# Reading a nanobody interface with the ribonuclease VapC

The target, VapC from Pseudomonadota: MLRYMLDTNICIALLKGRAQKLQNRCNEEAAGLCISSITLYELQTGVEKSRMRVKSQALLHALLANLPVTGFDEAAAVHSGEIRGHLEKQGTPIGPCDTLIAGHARSTGLIIVTDNEKEFRRVDGLIVENWLRV

The starting nanobody: QVQLVESGGGLVQAGGSLRLSCAASGFTGRILATAWYRQAPGKEREWVAAIYSYGGLTRYADSVKGRFTISRDNAKNTVYLQMNSLKPEDTAVYYCNVLTDGSGFETDEYWGQGTQVTVSA

In silico complex, binder last:
Amino acid sequence: MLRYMLDTNICIALLKGRAQKLQNRCNEEAAGLCISSITLYELQTGVEKSRMRVKSQALLHALLANLPVTGFDEAAAVHSGEIRGHLEKQGTPIGPCDTLIAGHARSTGLIIVTDNEKEFRRVDGLIVENWLRV
Amino acid sequence: QVQLVESGGGLVQAGGSLRLSCAASGFTGRILATAWYRQAPGKEREWVAAIYSYGGLTRYADSVKGRFTISRDNAKNTVYLQMNSLKPEDTAVYYCNVLTDGSGFETDEYWGQGTQVTVSA
């Protein structure tokens, strides 16, 4: 049963190998982890911009072998639109892709794992954890 | 023991075609990507094309798009580079490059010994 959705920055930390405690926690929770297809889109964008495209693509594929990708669907889109509209009306927007990821996590009842707690906690009905903080 | 064997190189007239093969054996990790690189005398090795295990995704350098096609035969564990409309500028030693799973989120990299392609005017 999926329980946690990792945001893009957490995935980048895993790819760079700089967070042993993060990797250990991900191994402990492995059966419950996923990423949004929006995160895949962001990671693929990074691959396309990389000077080491072949190696960067292979690293992304190694990550995906251990992290299921959840498709961004109609329910995710409705939640994301509500979040964006609400936050813009309040004058406290968050990044466009973060908005999509937040709506995706909320629409599926998943806990978002991020190092950007300040922004994600602006989203009502979203449980936020940070696995990089001591 | 890991081995990569390139074949299919040779001499061909401009406008002609060749098909290169990269046969892989002895790998214990998953193959994530196979790529072709080439190196002309006095120049740096340059990337040509890649095929990835994920979704069969393919990529090409701008200089070869529309002329070269990379493909894989999983039953033979072999990757092919079909080279059409060859130009003298395509003259180089062509190298096969394989990336596999490594420890953690790292990859291991392997190179073949290369096969010569010579395109005459």

The site is a helical surface of VapC, mainly the stretch from Arg53 to Asn66. The nanobody meets it with all three CDR loops and some framework. Residues are numbered sequentially along each chain, not by an antibody scheme.

The structures here are computed, so every effect on binding is a prediction rather than a measurement. Each variant carries one mutation in the binder and is compared with the reference, the best design so far.

## Arg59→Leu

Q: Arg59, in CDR2, forms a salt bridge with the target's Glu48. Is binding diminished in the Arg59→Leu variant?

A: Yes, predicted binding is diminished, and no reliable pose emerges. Leucine cannot pair with a carboxylate, so losing the salt bridge is a plausible cause.

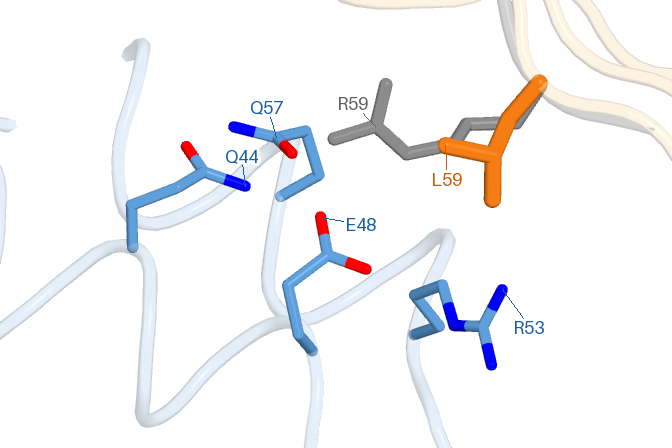
Arg59→Leu laid onto the reference pose, with the old side chain gray, the new one orange, and target residues Gln44, Glu48, Arg53 and Gln57 blue. These views use one predicted model apiece and draw its polar contacts as dashes; the text goes by what most predictions agree on, which may be fewer bonds.

## Tyr54→Leu

Q: Tyr54, in CDR2, rests against the target's His61 and Leu64. How would you characterise the impact of Tyr54→Leu on the bound state?

A: The modelled bound state is destabilised, and the binder's placement becomes uncertain. Leucine is hydrophobic, but probably cannot replace a broad, flat ring against these residues.

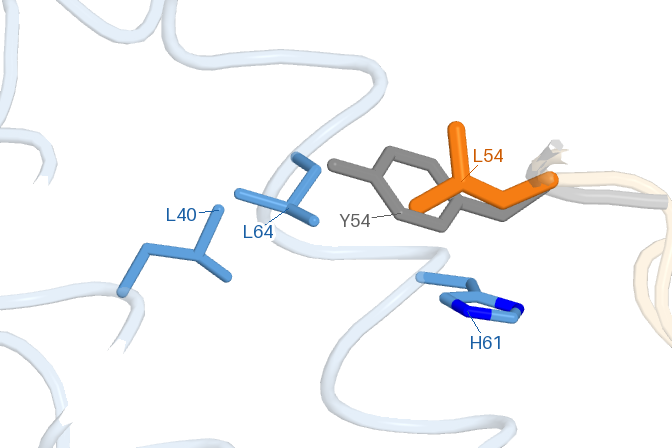
Tyr54→Leu beside target residues Leu40, His61 and Leu64.

## Tyr52→Val

Q: Tyr52, in CDR2, lies across the target's Val54, Gln57 and His61. If only predicted improvements are worth making, does Tyr52→Val qualify?

A: It doesn't; predicted binding goes down, with no dependable pose. Valine is likely too short to span the helical turns that tyrosine covers.

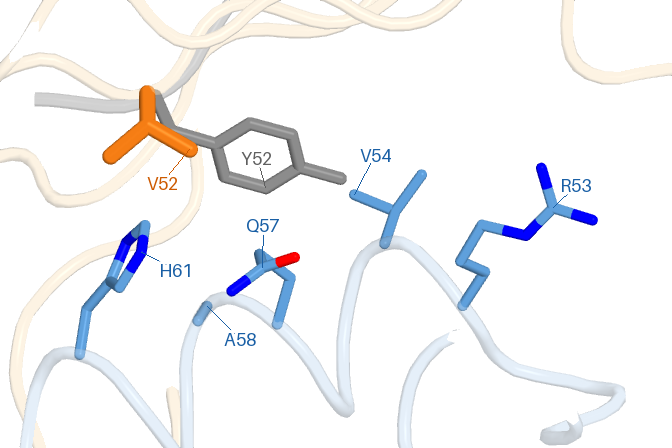
Tyr52→Val laid onto the reference pose, near target residues Val54, Gln57 and His61.

## Asp101→Leu

Q: Asp101, in CDR3, only grazes the target's Ala62. Is binding worse or better with Asp101→Leu?

A: Better, by prediction. Leu101 packs against Ala62, and the binder's Phe105 gains contact with the target's Leu15 and Ala62, although the binder's Leu99 leaves Ala58. A nonpolar side chain probably suits alanine's methyl group better than a carboxylate, which is costly to strip of water. This variant becomes the reference.

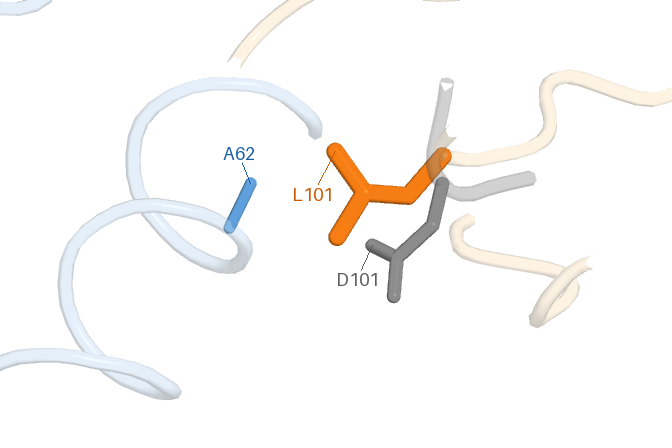
Asp101→Leu beside the target's Ala62.

## Ala50→Leu

Q: Ala50, in CDR2, sits against the target's Val54. Does the Ala50→Leu variant gain or lose affinity?

A: It loses a great deal of predicted affinity and has no trustworthy pose. Both side chains are nonpolar, so size is the likely problem: leucine may fill space that Val54 needs.

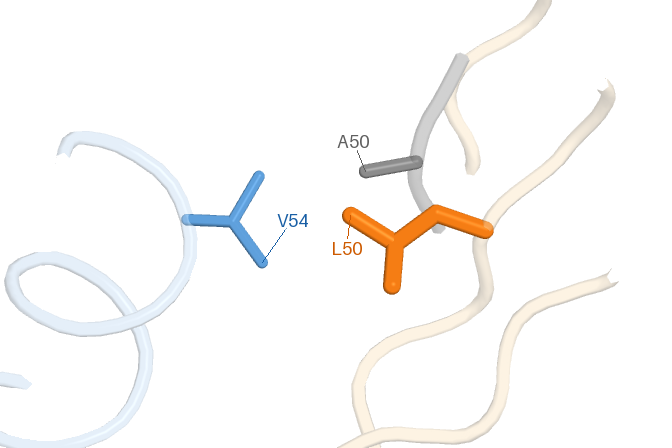
Ala50→Leu beside the target's Val54.

## Ala33→Ser

Q: Ala33, in CDR1, lightly brushes the target's Val54 and Ala58. If Ala33→Ser were made, would binding suffer?

A: Yes, it is predicted to suffer. Ser33 brushes only Ala58. Elsewhere, the binder's Leu32 reaches Ala62, Leu99 regains Ala58, and Tyr52 hydrogen-bonds to the backbone of Val54, but Phe105 loses Leu15 and Ala62. That loss, or a hydroxyl in nonpolar surroundings, may outweigh the gains.

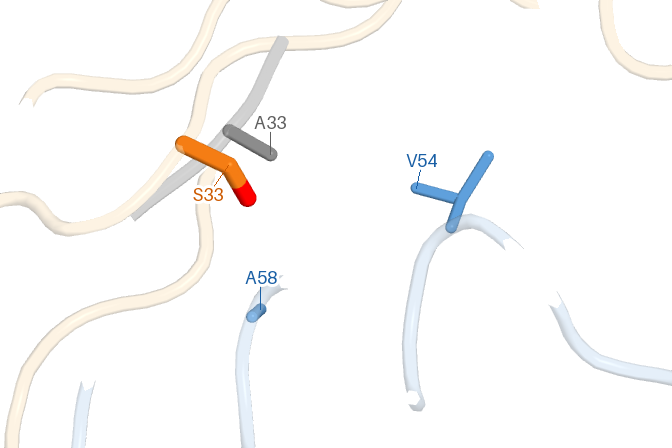
Ala33→Ser beside target residues Val54 and Ala58.

## Tyr52→Met

Q: Return to Tyr52 and its contacts with the target's Val54, Gln57 and His61. Is binding diminished in the Tyr52→Met variant?

A: Yes, predicted binding is greatly diminished, and the pose is unresolved. Methionine is longer than valine, yet does not restore the fit. Together the two variants suggest that the rigid aromatic ring, and perhaps its hydroxyl, matters beyond reach alone.

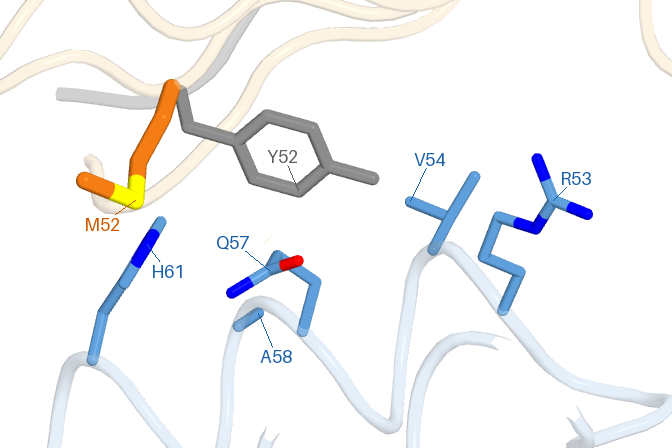
Tyr52→Met laid onto the reference pose, near target residues Val54, Gln57 and His61.

## Ala50→Phe

Q: Consider again Ala50, which touches the target's Val54. What does Ala50→Phe do to the bound state?

A: The modelled bound state is severely destabilised, leaving no credible pose. A branched chain and a ring have now both fared badly here, which points to a space too tight for bulk.

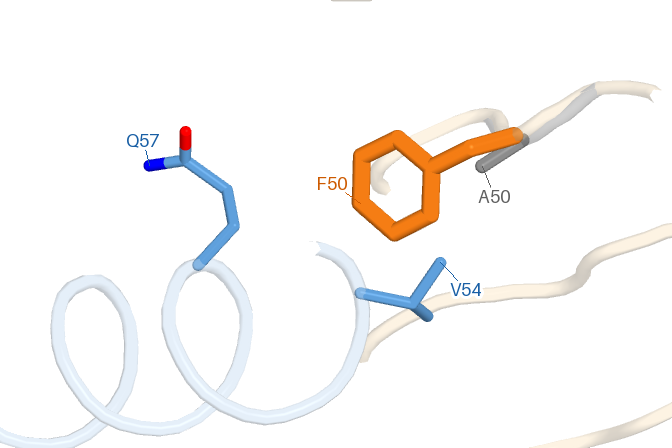
Ala50→Phe beside target residues Val54 and Gln57.

## Phe105→Arg

Q: Phe105, in CDR3, nestles against the target's Leu15, Ala62 and Leu63. Does Phe105→Arg qualify as an improvement?

A: It doesn't; predicted binding falls. Arg105 makes no lasting contact with the target. This hydrocarbon patch offers no partner for a charge, so arginine presumably favors water and leaves it uncovered.

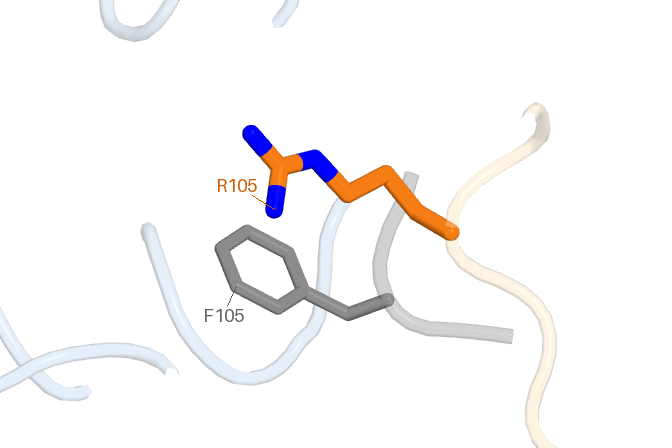
Phe105→Arg with the reference binder laid onto the new pose, and no target residue near enough to draw.

## Leu32→Tyr

Q: Leu32, in CDR1, packs against the target's Ala58. Is binding worse or better with Leu32→Tyr?

A: Much worse in the prediction, which settles on no convincing pose. Alanine is small, so the helix comes close here, and a long, stiff tyrosine may hold the two surfaces apart.

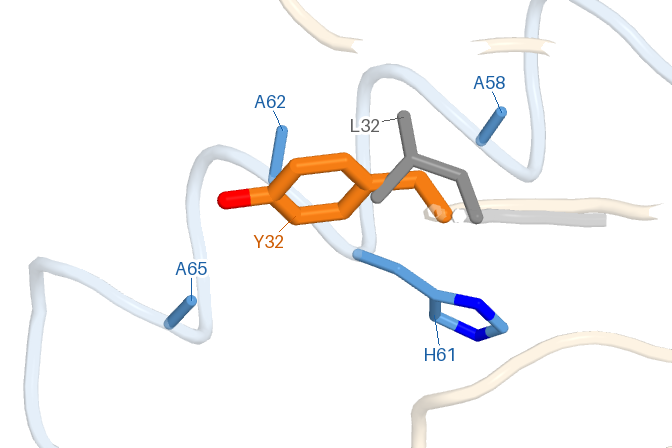
Leu32→Tyr beside target residues Ala58, His61, Ala62 and Ala65.

## Thr107→Ile

Q: Thr107, in CDR3, contacts the target's Leu59. Does the Thr107→Ile variant gain or lose affinity?

A: It gains predicted affinity. Ile107 keeps Leu59 and also packs against the target's Lys55. Isoleucine retains threonine's branching but replaces the hydroxyl with more hydrocarbon, which likely suits both leucine and the nonpolar stem of lysine. This variant, which also carries Leu101, becomes the reference.

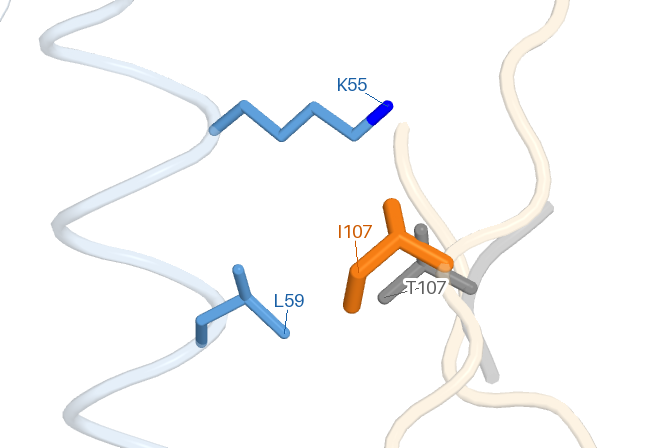
Thr107→Ile beside target residues Lys55 and Leu59.

## Gly55→Asp

Q: The binder's Gly55, in CDR2, has no persistent contact with the target. If Gly55→Asp were made, would binding suffer?

A: No, it is predicted to improve. Asp55 just reaches the target's His61, a contact too light to explain the gain by itself. A polar attraction or a steadier loop is possible, but neither is established. Asp55 joins Leu101 and Ile107 in the reference.

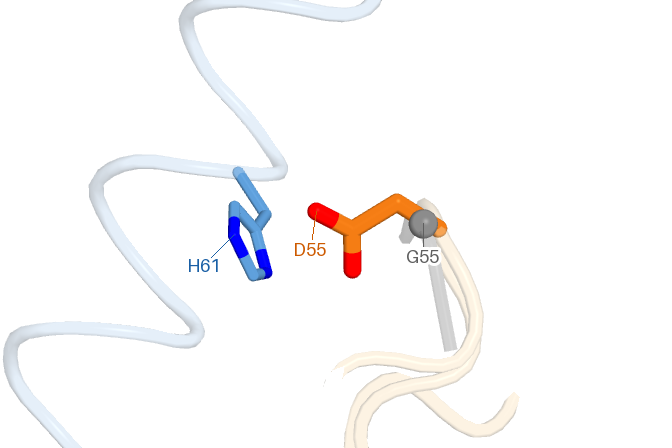
Gly55→Asp beside the target's His61.

## Ser53→Thr

Q: Ser53, in CDR2, makes no regular contact with the target. Is binding diminished in the Ser53→Thr variant?

A: No, predicted binding is about the same, and the reference stays. Thr53 also stands clear of the target, so its extra methyl group apparently has nothing there to meet.

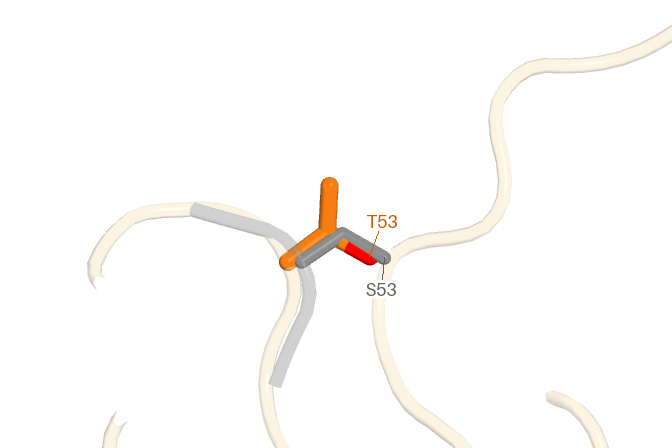
Ser53→Thr, with no target residue near enough to draw.

## Arg30→Pro

Q: Arg30, in CDR1, skims the target's Ala65. How does Arg30→Pro affect the bound state?

A: The modelled bound state is essentially unaltered, so the mutation is not kept. Pro30 loses the fleeting contact, which probably contributed little, and the loop seems to tolerate proline's constrained backbone.

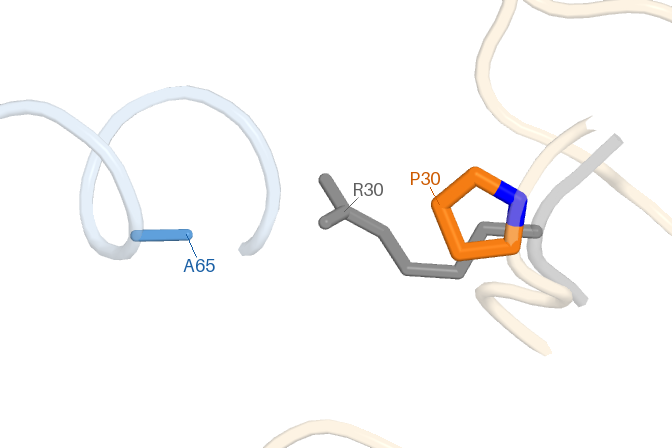
Arg30→Pro near the target's Ala65.

## Ile107→Leu

Q: The binder's Ile107 lies against the target's Lys55 and Leu59. Does Ile107→Leu qualify as an improvement?

A: It doesn't; predicted binding is about flat, and isoleucine stays. Leu107 touches the same residues. With both isomers ahead of threonine, hydrophobic bulk appears to matter more than where the chain branches.

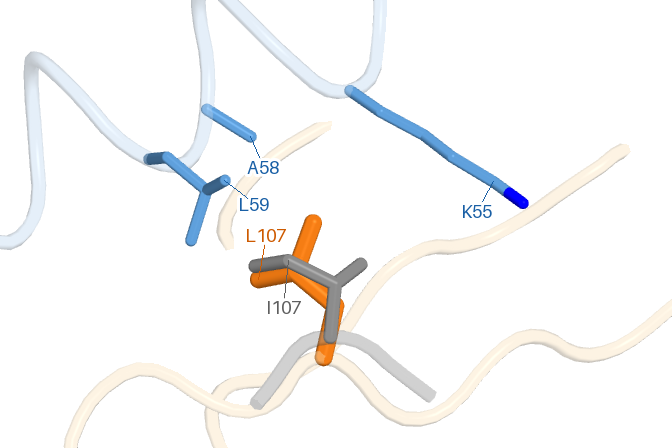
Ile107→Leu beside target residues Lys55, Ala58 and Leu59.

## Arg30→Gly

Q: Take Arg30 again, with its faint touch on the target's Ala65. Is binding worse or better with Arg30→Gly?

A: Neither; the prediction hardly changes, and the reference stands. Gly30 makes no sustained target contact. Arginine, rigid proline and flexible glycine perform alike, suggesting that this position carries little of the interface.

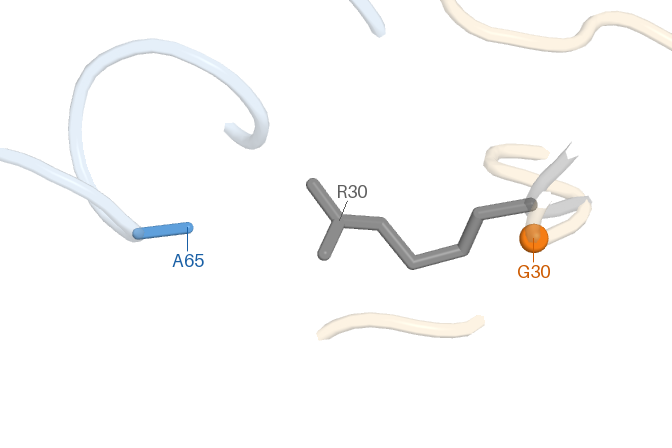
Arg30→Gly near the target's Ala65.

## The resulting design

The best design overall is Gly55→Asp/Asp101→Leu/Thr107→Ile. Its predicted binding is far better than that of the starting nanobody, and its interface is modelled with confidence.

Its sequence: QVQLVESGGGLVQAGGSLRLSCAASGFTGRILATAWYRQAPGKEREWVAAIYSYDGLTRYADSVKGRFTISRDNAKNTVYLQMNSLKPEDTAVYYCNVLTLGSGFEIDEYWGQGTQVTVSA

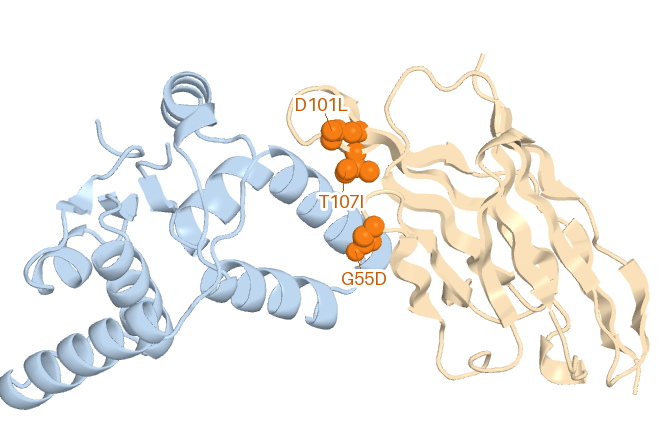
The whole final complex, with the target pale blue, the binder pale orange, and the side chains at positions 55, 101 and 107 as orange spheres.

## What VapC wants from a binder

The predictions favor close, largely nonpolar packing along the helix. The target's Val54 is surrounded by the binder's Ala35, Trp47, Ala50, Tyr52 and Leu99. Here they favor a small residue at 50 and tyrosine at 52, with another tyrosine at 54 covering the target's His61, Leu64 and Ala65. Near the target's Ala58, they favor keeping Leu32 and Ala33.

In CDR3 they favor hydrophobic side chains: leucine at 101 against the target's Ala62, isoleucine or leucine at 107 against Lys55 and Leu59, and phenylalanine at 105 against Leu14, Leu15, Leu59, Ala62 and Leu63.

At the binder's position 55, aspartate is preferred to glycine, for unclear reasons. Arginine is preferred to leucine at 59, though this was tested only in the starting design; the final model places it near the target's like-charged Arg53, without the Glu48 salt bridge. Positions 30 and 53 tolerate the changes tried.

The predictions argue against bulk at 50, tyrosine at 32, serine at 33, aliphatic replacements for Tyr52 or Tyr54, and charged side chains at 101 or 105.